# Mutating a minibinder against a betaproteobacterial peroxiredoxin

The target was a thioredoxin-dependent peroxiredoxin from Betaproteobacteria.

Target sequence: MTRRILARLAAFGLASIGLSPALAALDIGDPVPKFTATAALGGKAFTYSLADALAKGPVVVYFFPAAGTTDCNIEAHAFAEAMEQFEAVGASVIGVSADDIETLKDFSVKQCQSKFPVAADRSKVVIEGFDAVMQTRPDFANRLSYVVAPNGTVAYYYQNLNPDKHVERMLNALKALPKQTAQR

Starting binder sequence: QDGDGELTEEDRRRIFAILRIMRRMLKPRGASSYAEASEADRAFIRSFADRQLASLRDKLSDDDIDELLEAL

The two are predicted to dock like this:
């Protein structure tokens, strides 16, 4: 029995990259994992698809520890206030946490102002896939935001437990992306 | 067979990104390797691999996926 796939991968020295033990986050240019998730927008649940969102433009995927806490409310409010700026550059926003869908329905109205959806990731399969587990409190997502380019790769990421700079960093990274369509 | 569909550089980057993610999934489960993980935890990780590698199944067999998992 031959080790065919490992030999086919070894041609690029990939063992040192793929098996490194001290990885922090997905890196610039890495493909993100595909996902669908139950999400809430304006108090109503629906099935969110990252692939469908990326077909329309770049996506900000931001992770937050827990709905209803002070810093999570500040961050959600800041994203909601900036949604017109995200839309002006062709981007959409999805928030992700390990909260249940009923908690996120309320959060989507009160803190997200019905301006963007938030996904319930109780299994943490999305949180783990994006390397967004809070190390010290593994039942929670970290505060970590990604710009995902339309081709499904990481264009930028920013990790900080302080909520204050995430929106600014996401908007700046989006403005640096190549334009997909003619502007006015 | 896969002579026309050999792994591209993009395919390899995808496979490595997925391997890194699955290796990280072991740590919160208290496992030092895929083989040492519980049956439920191996099933979770395998299901993740199947979903993420679905678009590459014309280039990757079930044996290839098994080999990747056993390397975790």
């Amino acid at each position: 029995m031959t080790r065919r796939i490992l030999a086919r991968l070894a041609a690029f020295g990939l063992a040192s990259i793929g098996l490194s033990p001290a990885l922090a986050a997905l890196d610039i240019g890495d493909p993100v994992p595909k996902f669908t998730a139950t999400a809430a927008l304006g108090g109503k649940a629906f099935t969110y698809s990252l692939a469908d969102a990326l077909a329309k433009g770049p996506v900000v995927v931001y992770f937050f520890p827990a709905a209803g806490t002070t810093d999570c409310n500040i961050e959600a409010h800041a994203f909601a206030e900036a949604m017109e700026q995200f839309e002006a550059v062709g981007a959409s926003v999805i928030g992700v946490s390990a909260d249940d869908i009923e908690t996120l329905k309320d959060f989507s109205v009160k803190q997200c102002q019905s301006k963007f959806p938030v996904a319930a990731d109780r299994s943490k399969v999305v949180i783990e896939g994006f390397d967004a587990v809070m190390q010290t409190r593994p039942d929670f997502a970290n505060r970590l935001s990604y710009v995902v380019a339309p081709n499904g790769t990481v264009a930028y990421y920013y990790q900080n437990l302080n909520p204050d700079k995430h929106v600014e960093r996401m908007l700046n990274a989006l403005k640096a992306l190549p334009k997909q369509t003619a502007q006015r | 067979q896969d002579g026309d569909g050999e792994l591209t550089e993009e395919d390899r980057r995808r496979i490595f990104a997925i391997l890194r993610i699955m290796r990280r999934m072991l740590k919160p489960r208290g496992a030092s390797s895929y083989a040492e993980a519980s049956e439920a935890d191996r099933a979770f990780i395998r299901s993740f691999a199947d979903r993420q590698l679905a678009s590459l199944r014309d280039k990757l067999s079930d044996d290839d996926i098994d080999e990747l998992l056993e390397a975790l």

All structures and binding effects described here were predicted by computation, and none was measured.

## Trial 1: L7M

The starting design served as the first template, meaning the best design so far, on which each mutation was made and against which it was judged. Binder L7, in the loop before helix 1, rested against target R8 and was changed to methionine.

Our model estimated that L7M diminished binding. The variant could not be placed reliably on the target, so its contacts were unknown. Branched leucine may have fitted the hydrocarbon stem of the arginine better than the more flexible methionine. L7 was kept.

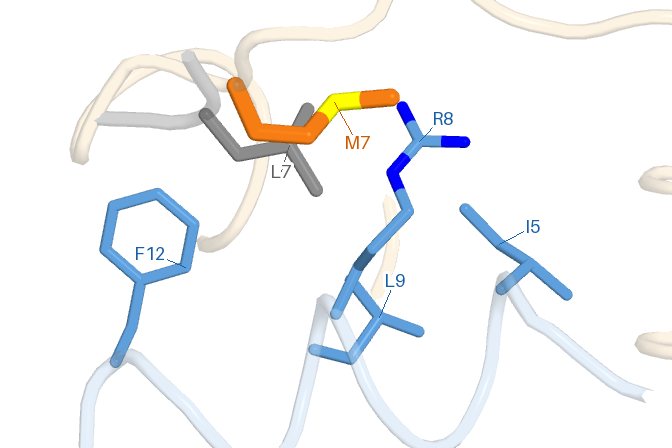
L7M is shown near target I5, R8, L9 and F12, with the old side chain in gray, the new one in orange and target residues in blue, as in all the close-ups. Each close-up shows one of several predicted models, with close polar atoms joined by dashes; the text goes by what most predictions agree on, which may be fewer bonds.

## Trial 2: R20L

Binder R20, in helix 1, lay against target L23 and formed a salt bridge with target D30. Leucine offered a nonpolar side chain in its place.

With R20L introduced, the predicted affinity for the target fell sharply, and no dependable binding geometry emerged. Leucine cannot pair with a carboxylate, so losing the bridge to D30 was the likeliest cause. The template retained R20.

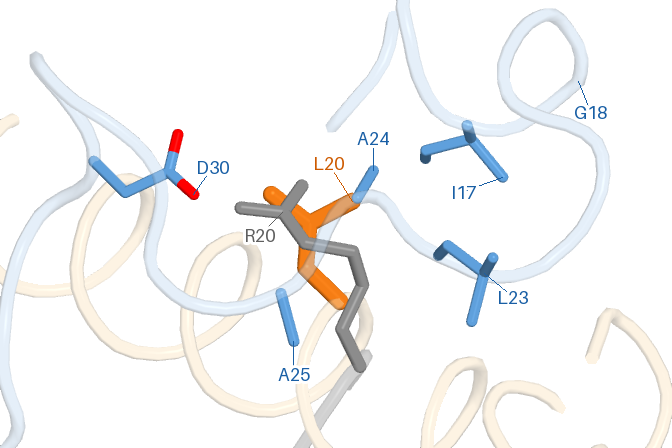
R20L is shown with target residues including L23, A24, A25 and D30.

## Trial 3: R29K

Binder R29, also in helix 1, made a salt bridge with target E128. Lysine preserved the positive charge but carried it on a different group.

R29K was predicted to weaken binding greatly, and the arrangement of the complex became uncertain. Arginine reaches farther than lysine, and its flat guanidinium group can engage both oxygens of a carboxylate. The result suggested that this reach or geometry mattered at E128, beyond charge alone. R29 stayed.

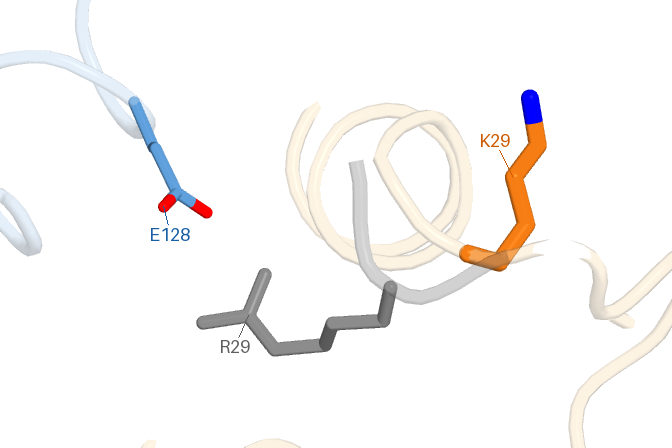
R29K is shown near target E128, with the variant laid onto the earlier design's pose.

## Trial 4: R13M

Binder R13, in helix 1, only grazed target P31. Methionine kept a long side chain there while removing the charge.

Binding of the R13M variant was expected to drop far below that of the template. The model settled on no trustworthy complex, and one marginal contact did not explain so large a loss. Arginine may have supported the binder's own helix or its charge balance. The mutation was discarded.

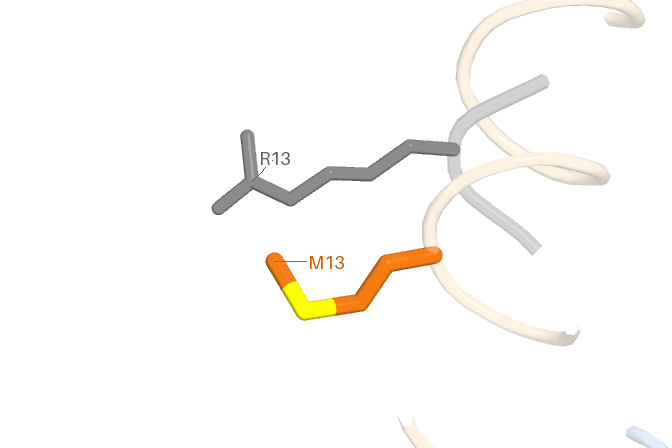
R13M is shown with no target residue close enough to be drawn.

## Trial 5: L68I

Binder L68, in helix 3, made a hydrophobic contact with target I5. Isoleucine has the same size as leucine but branches closer to the backbone.

In the prediction, L68I made the binder less sticky toward the target, and its docking position was left in doubt. Isoleucine is somewhat less favorable in helices, which may have mattered in this template, but there were no reliable contacts to support an explanation. L68 was retained.

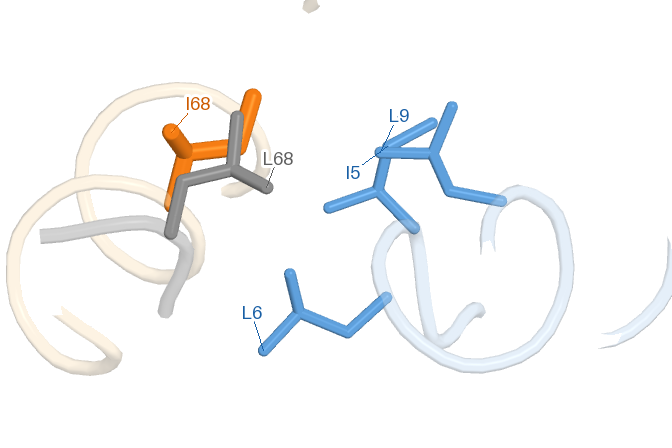
L68I is shown beside target I5, L6 and L9.

## Trial 6: R51Q

Binder R51, in helix 2, had only a glancing contact with target V125. It was replaced by glutamine, which is shorter and neutral but still polar.

Our model estimated that R51Q boosted binding. Q51 brushed target T36 and V125, and contacts so light did not account for the gain. One possibility was that the edge of the interface accommodated a neutral residue more easily than a long cation with no acidic partner on the target. The R51Q variant became the template.

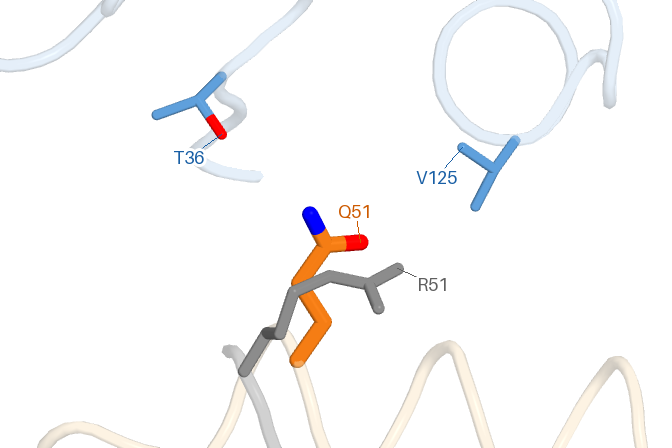
R51Q is shown with target T36 and V125.

## Trial 7: P28R

Binder P28, late in helix 1, had no consistent contact with the target. The mutation exchanged its compact ring for the long, charged side chain of arginine.

With P28R introduced, the computed affinity rose. R28 formed a salt bridge with target D131 and lay against target V133. It thus joined binder R24 and R29 in facing the acidic patch made by target D131 and E128.

The new contacts probably drove the gain, although replacing proline, which lacks a backbone amide hydrogen, could also have steadied the helix. P28R was carried forward alongside R51Q.

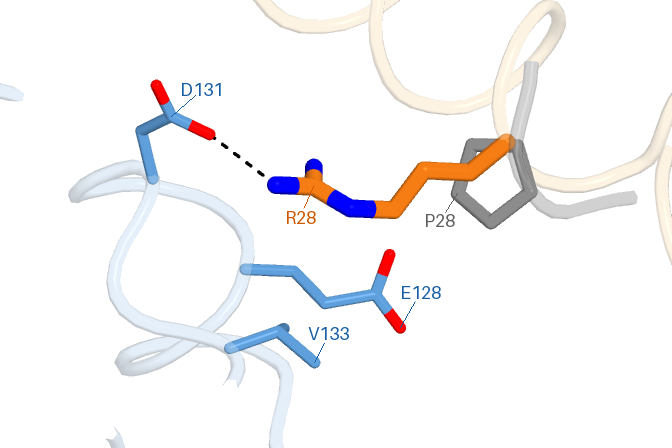
P28R is shown with target E128, D131 and V133.

## Trial 8: R28K

The newly installed binder R28, which paired with target D131 and touched target V133, was changed to lysine.

R28K was predicted to weaken binding. K28 kept the salt bridge to D131 but lost the contact with V133. Elsewhere, binder R14 gained a hydrogen bond to the backbone of target V32, which evidently did not compensate.

This comparison separated charge from shape. Both residues could pair with the aspartate, so arginine's advantage plausibly came from its broader tip also covering the valine. R28 remained in the template.

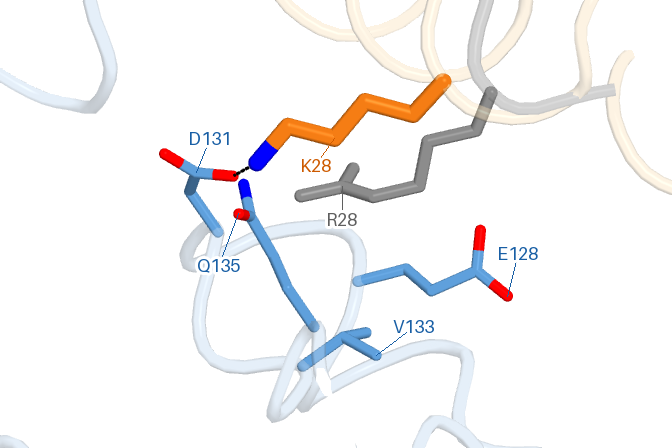
R28K is shown with target E128, D131, V133 and Q135.

## Trial 9: A17E

Binder A17, in helix 1, set its methyl group against target P31. Glutamate added both length and a negative charge.

Relative to the template, binding of the A17E variant was expected to decrease steeply. E17 still touched P31 and now reached target L26, but its carboxylate sat close to that of target D30. A larger side chain probably crowded this close approach between the proteins, and repulsion from D30 may have added to the cost. A17 was kept.

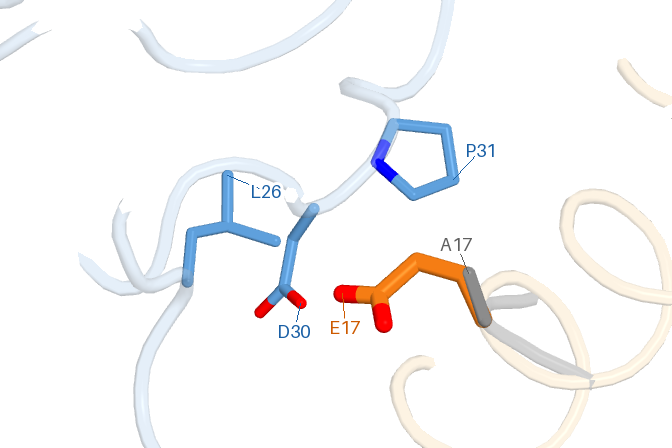
A17E is shown with target L26, D30 and P31.

## Trial 10: F48M

Binder F48, in helix 2, nestled against target P33 and V125. Methionine was also hydrophobic, but had no ring.

By the model's account, F48M left the binder much less sticky toward the target, with no well-defined bound position. A broad, rigid ring may have filled the space by these nonpolar residues, or braced the binder's helices, in a way that a slender chain could not. The template kept F48.

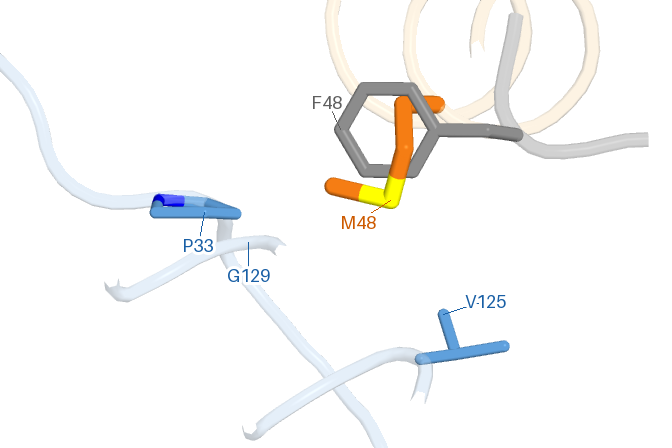
F48M is shown with target P33, V125 and G129.

## Trial 11: A17Y

Binder A17, with its small contact on target P31, was next replaced by tyrosine, a large but uncharged residue.

Our model estimated that A17Y greatly diminished binding. Yet Y17 touched target L26, D30 and P31 and hydrogen-bonded to the P31 backbone. The unfavorable approach of binder R14 to target K34 also disappeared.

More contacts therefore did not guarantee a better prediction. Since glutamate and tyrosine both fared badly, bulk was the simplest shared explanation: helix 1 seemed to need a small residue here to seat properly. Alanine again stayed.

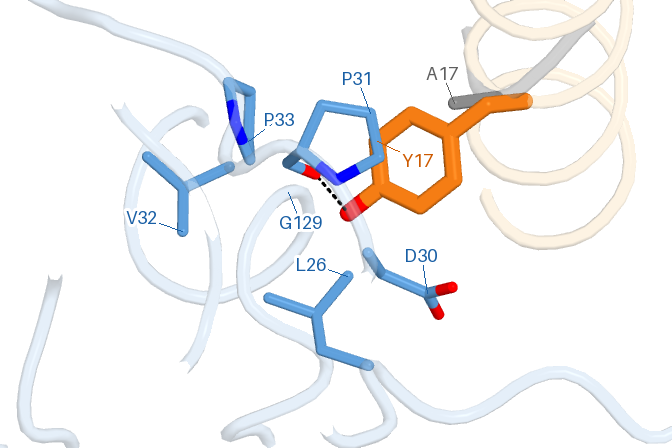
A17Y is shown with target residues including L26, D30, P31 and V32.

## Trial 12: Q52E

Binder Q52, in helix 2, lay against target P33 and hydrogen-bonded to the backbone of target K34. Glutamate has nearly the same shape, with a carboxylate in place of the amide.

With Q52E introduced, the modelled affinity fell a long way, and the complex could no longer be predicted with confidence. Glutamine can donate a hydrogen bond to a backbone carbonyl, whereas charged glutamate cannot. The mutation may have broken such a bond and left a charge partly buried, despite the lysine nearby. Q52 was retained.

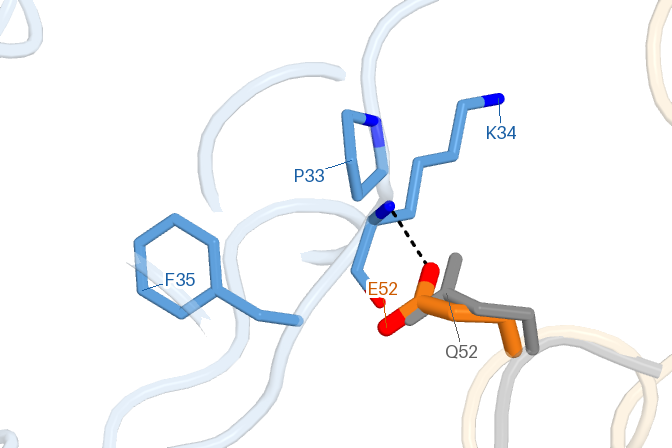
Q52E is shown with target P33, K34 and F35.

## Trial 13: R14Y

Binder R14, in helix 1, held its positive charge near that of target K34. Tyrosine replaced the charge with an aromatic ring.

R14Y was predicted to strengthen binding. Y14 lay against target P31 and K34, and several other contacts shifted. Binder I18 met target P33, binder S55 hydrogen-bonded to target K34, and the backbone of binder G5 hydrogen-bonded to target R8. Binder F48 lost its contact with P33.

Aromatic rings sit well against proline and the hydrocarbon part of lysine. The gain probably combined this fit with relief of charge repulsion, though the trial could not separate the two. R14Y joined R51Q and P28R in the template.

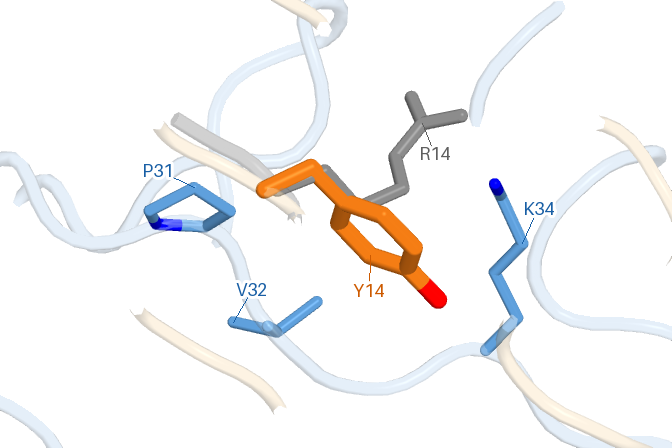
R14Y is shown with target P31, V32 and K34.

## Trial 14: I21L

In the current template, binder I21 in helix 1 fitted against target P33 and G129. Leucine moved the branch point without changing the volume.

Binding of the I21L variant was expected to decline markedly from the template's level. L21 kept P33 and reached target L26 but no longer touched G129, and the hydrogen bond from binder S55 to target K34 was lost. Glycine has no side chain and lets a partner come close to the backbone, so isoleucine's shape may have been especially suited to that spot. I21 stayed.

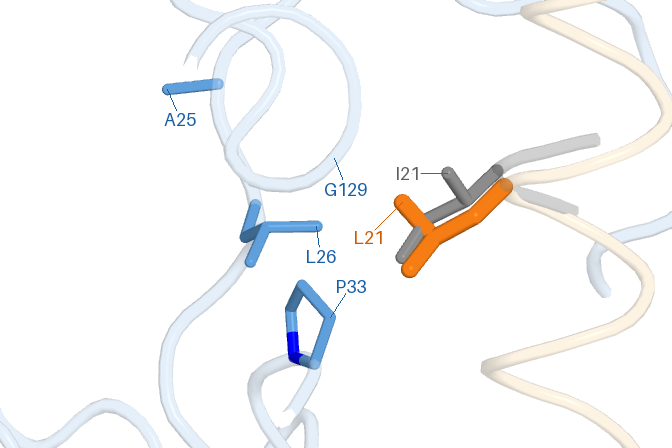
I21L is shown with target A25, L26, P33 and G129.

## Trial 15: L68I

Binder L68, still against target I5 in the template, was changed to isoleucine again, now in the presence of R51Q, P28R and R14Y.

In this setting, L68I was predicted to make the binder about as sticky toward the target as before. I68 preserved the contact with I5, while binder F44 gained a contact with target E128 and binder F48 regained target P33.

The same mutation had lowered predicted binding in the starting design, so its effect depended on the background. Perhaps the improved interface could absorb a small change in helix 3. With no clear gain, L68 was kept.

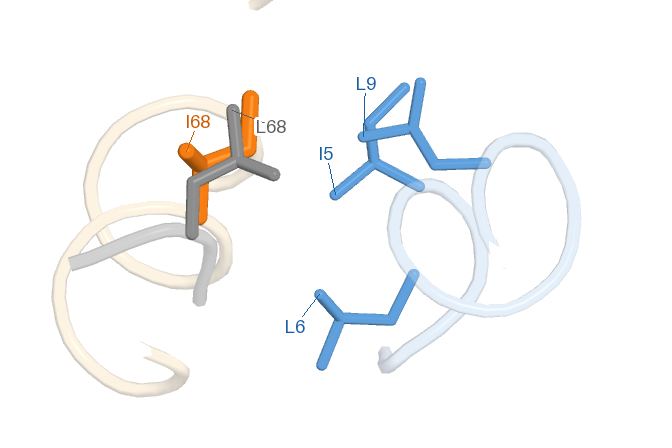
L68I is shown in the updated template beside target I5, L6 and L9.

## The resulting design

The best design overall carried R14Y, P28R and R51Q. It was predicted to bind far better than the starting design, and its interface was modelled with confidence.

Final binder sequence: QDGDGELTEEDRRYIFAILRIMRRMLKRRGASSYAEASEADRAFIRSFADQQLASLRDKLSDDDIDELLEAL

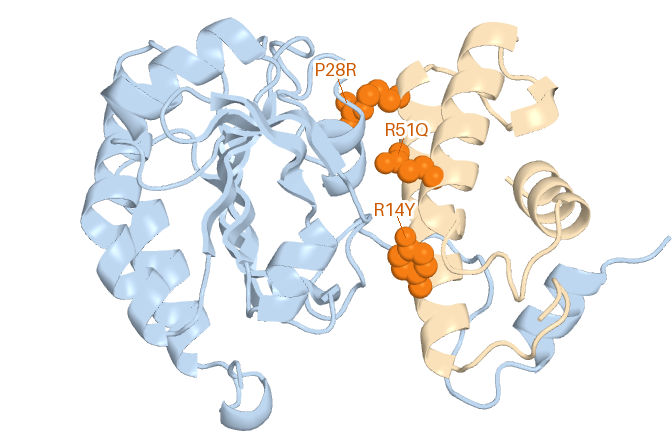
The whole final complex is shown with the target in pale blue, the binder in pale orange and the side chains that differ from the start as orange spheres.

## What the predictions favor for this target

The predictions favored arginines along binder helix 1 facing the target's acidic residues: R20 at D30, R24 and R28 at D131, and R29 at E128. Lysine was a poorer substitute at both 28 and 29, and leucine was strongly disfavored at 20. R24 was never varied. R13 was also worth keeping, for reasons its contacts did not reveal.

Around target P31, P33 and K34, the model preferred closely fitting, uncharged side chains. These were tyrosine at binder position 14, a small alanine at 17, isoleucine at 21 and glutamine at 52 for its bond to the target backbone. Near target V125, it favored phenylalanine at binder position 48 and glutamine over arginine at 51.

The target's N-terminal stretch, from I5 to F12, was held largely by hydrophobic binder residues such as L7, I15, F16, L60 and L68, supported by polar contacts from binder R12, D64 and E67. Only positions 7 and 68 were tested there. Leucine was preferred to methionine at 7 and was the safer choice at 68.

Overall, the predictions argued against bulk at binder position 17, an acid at 52, and like charges beside target D30 or K34. They also cautioned against assuming that a similar side chain would serve equally well, since this target appeared to distinguish shape as well as charge.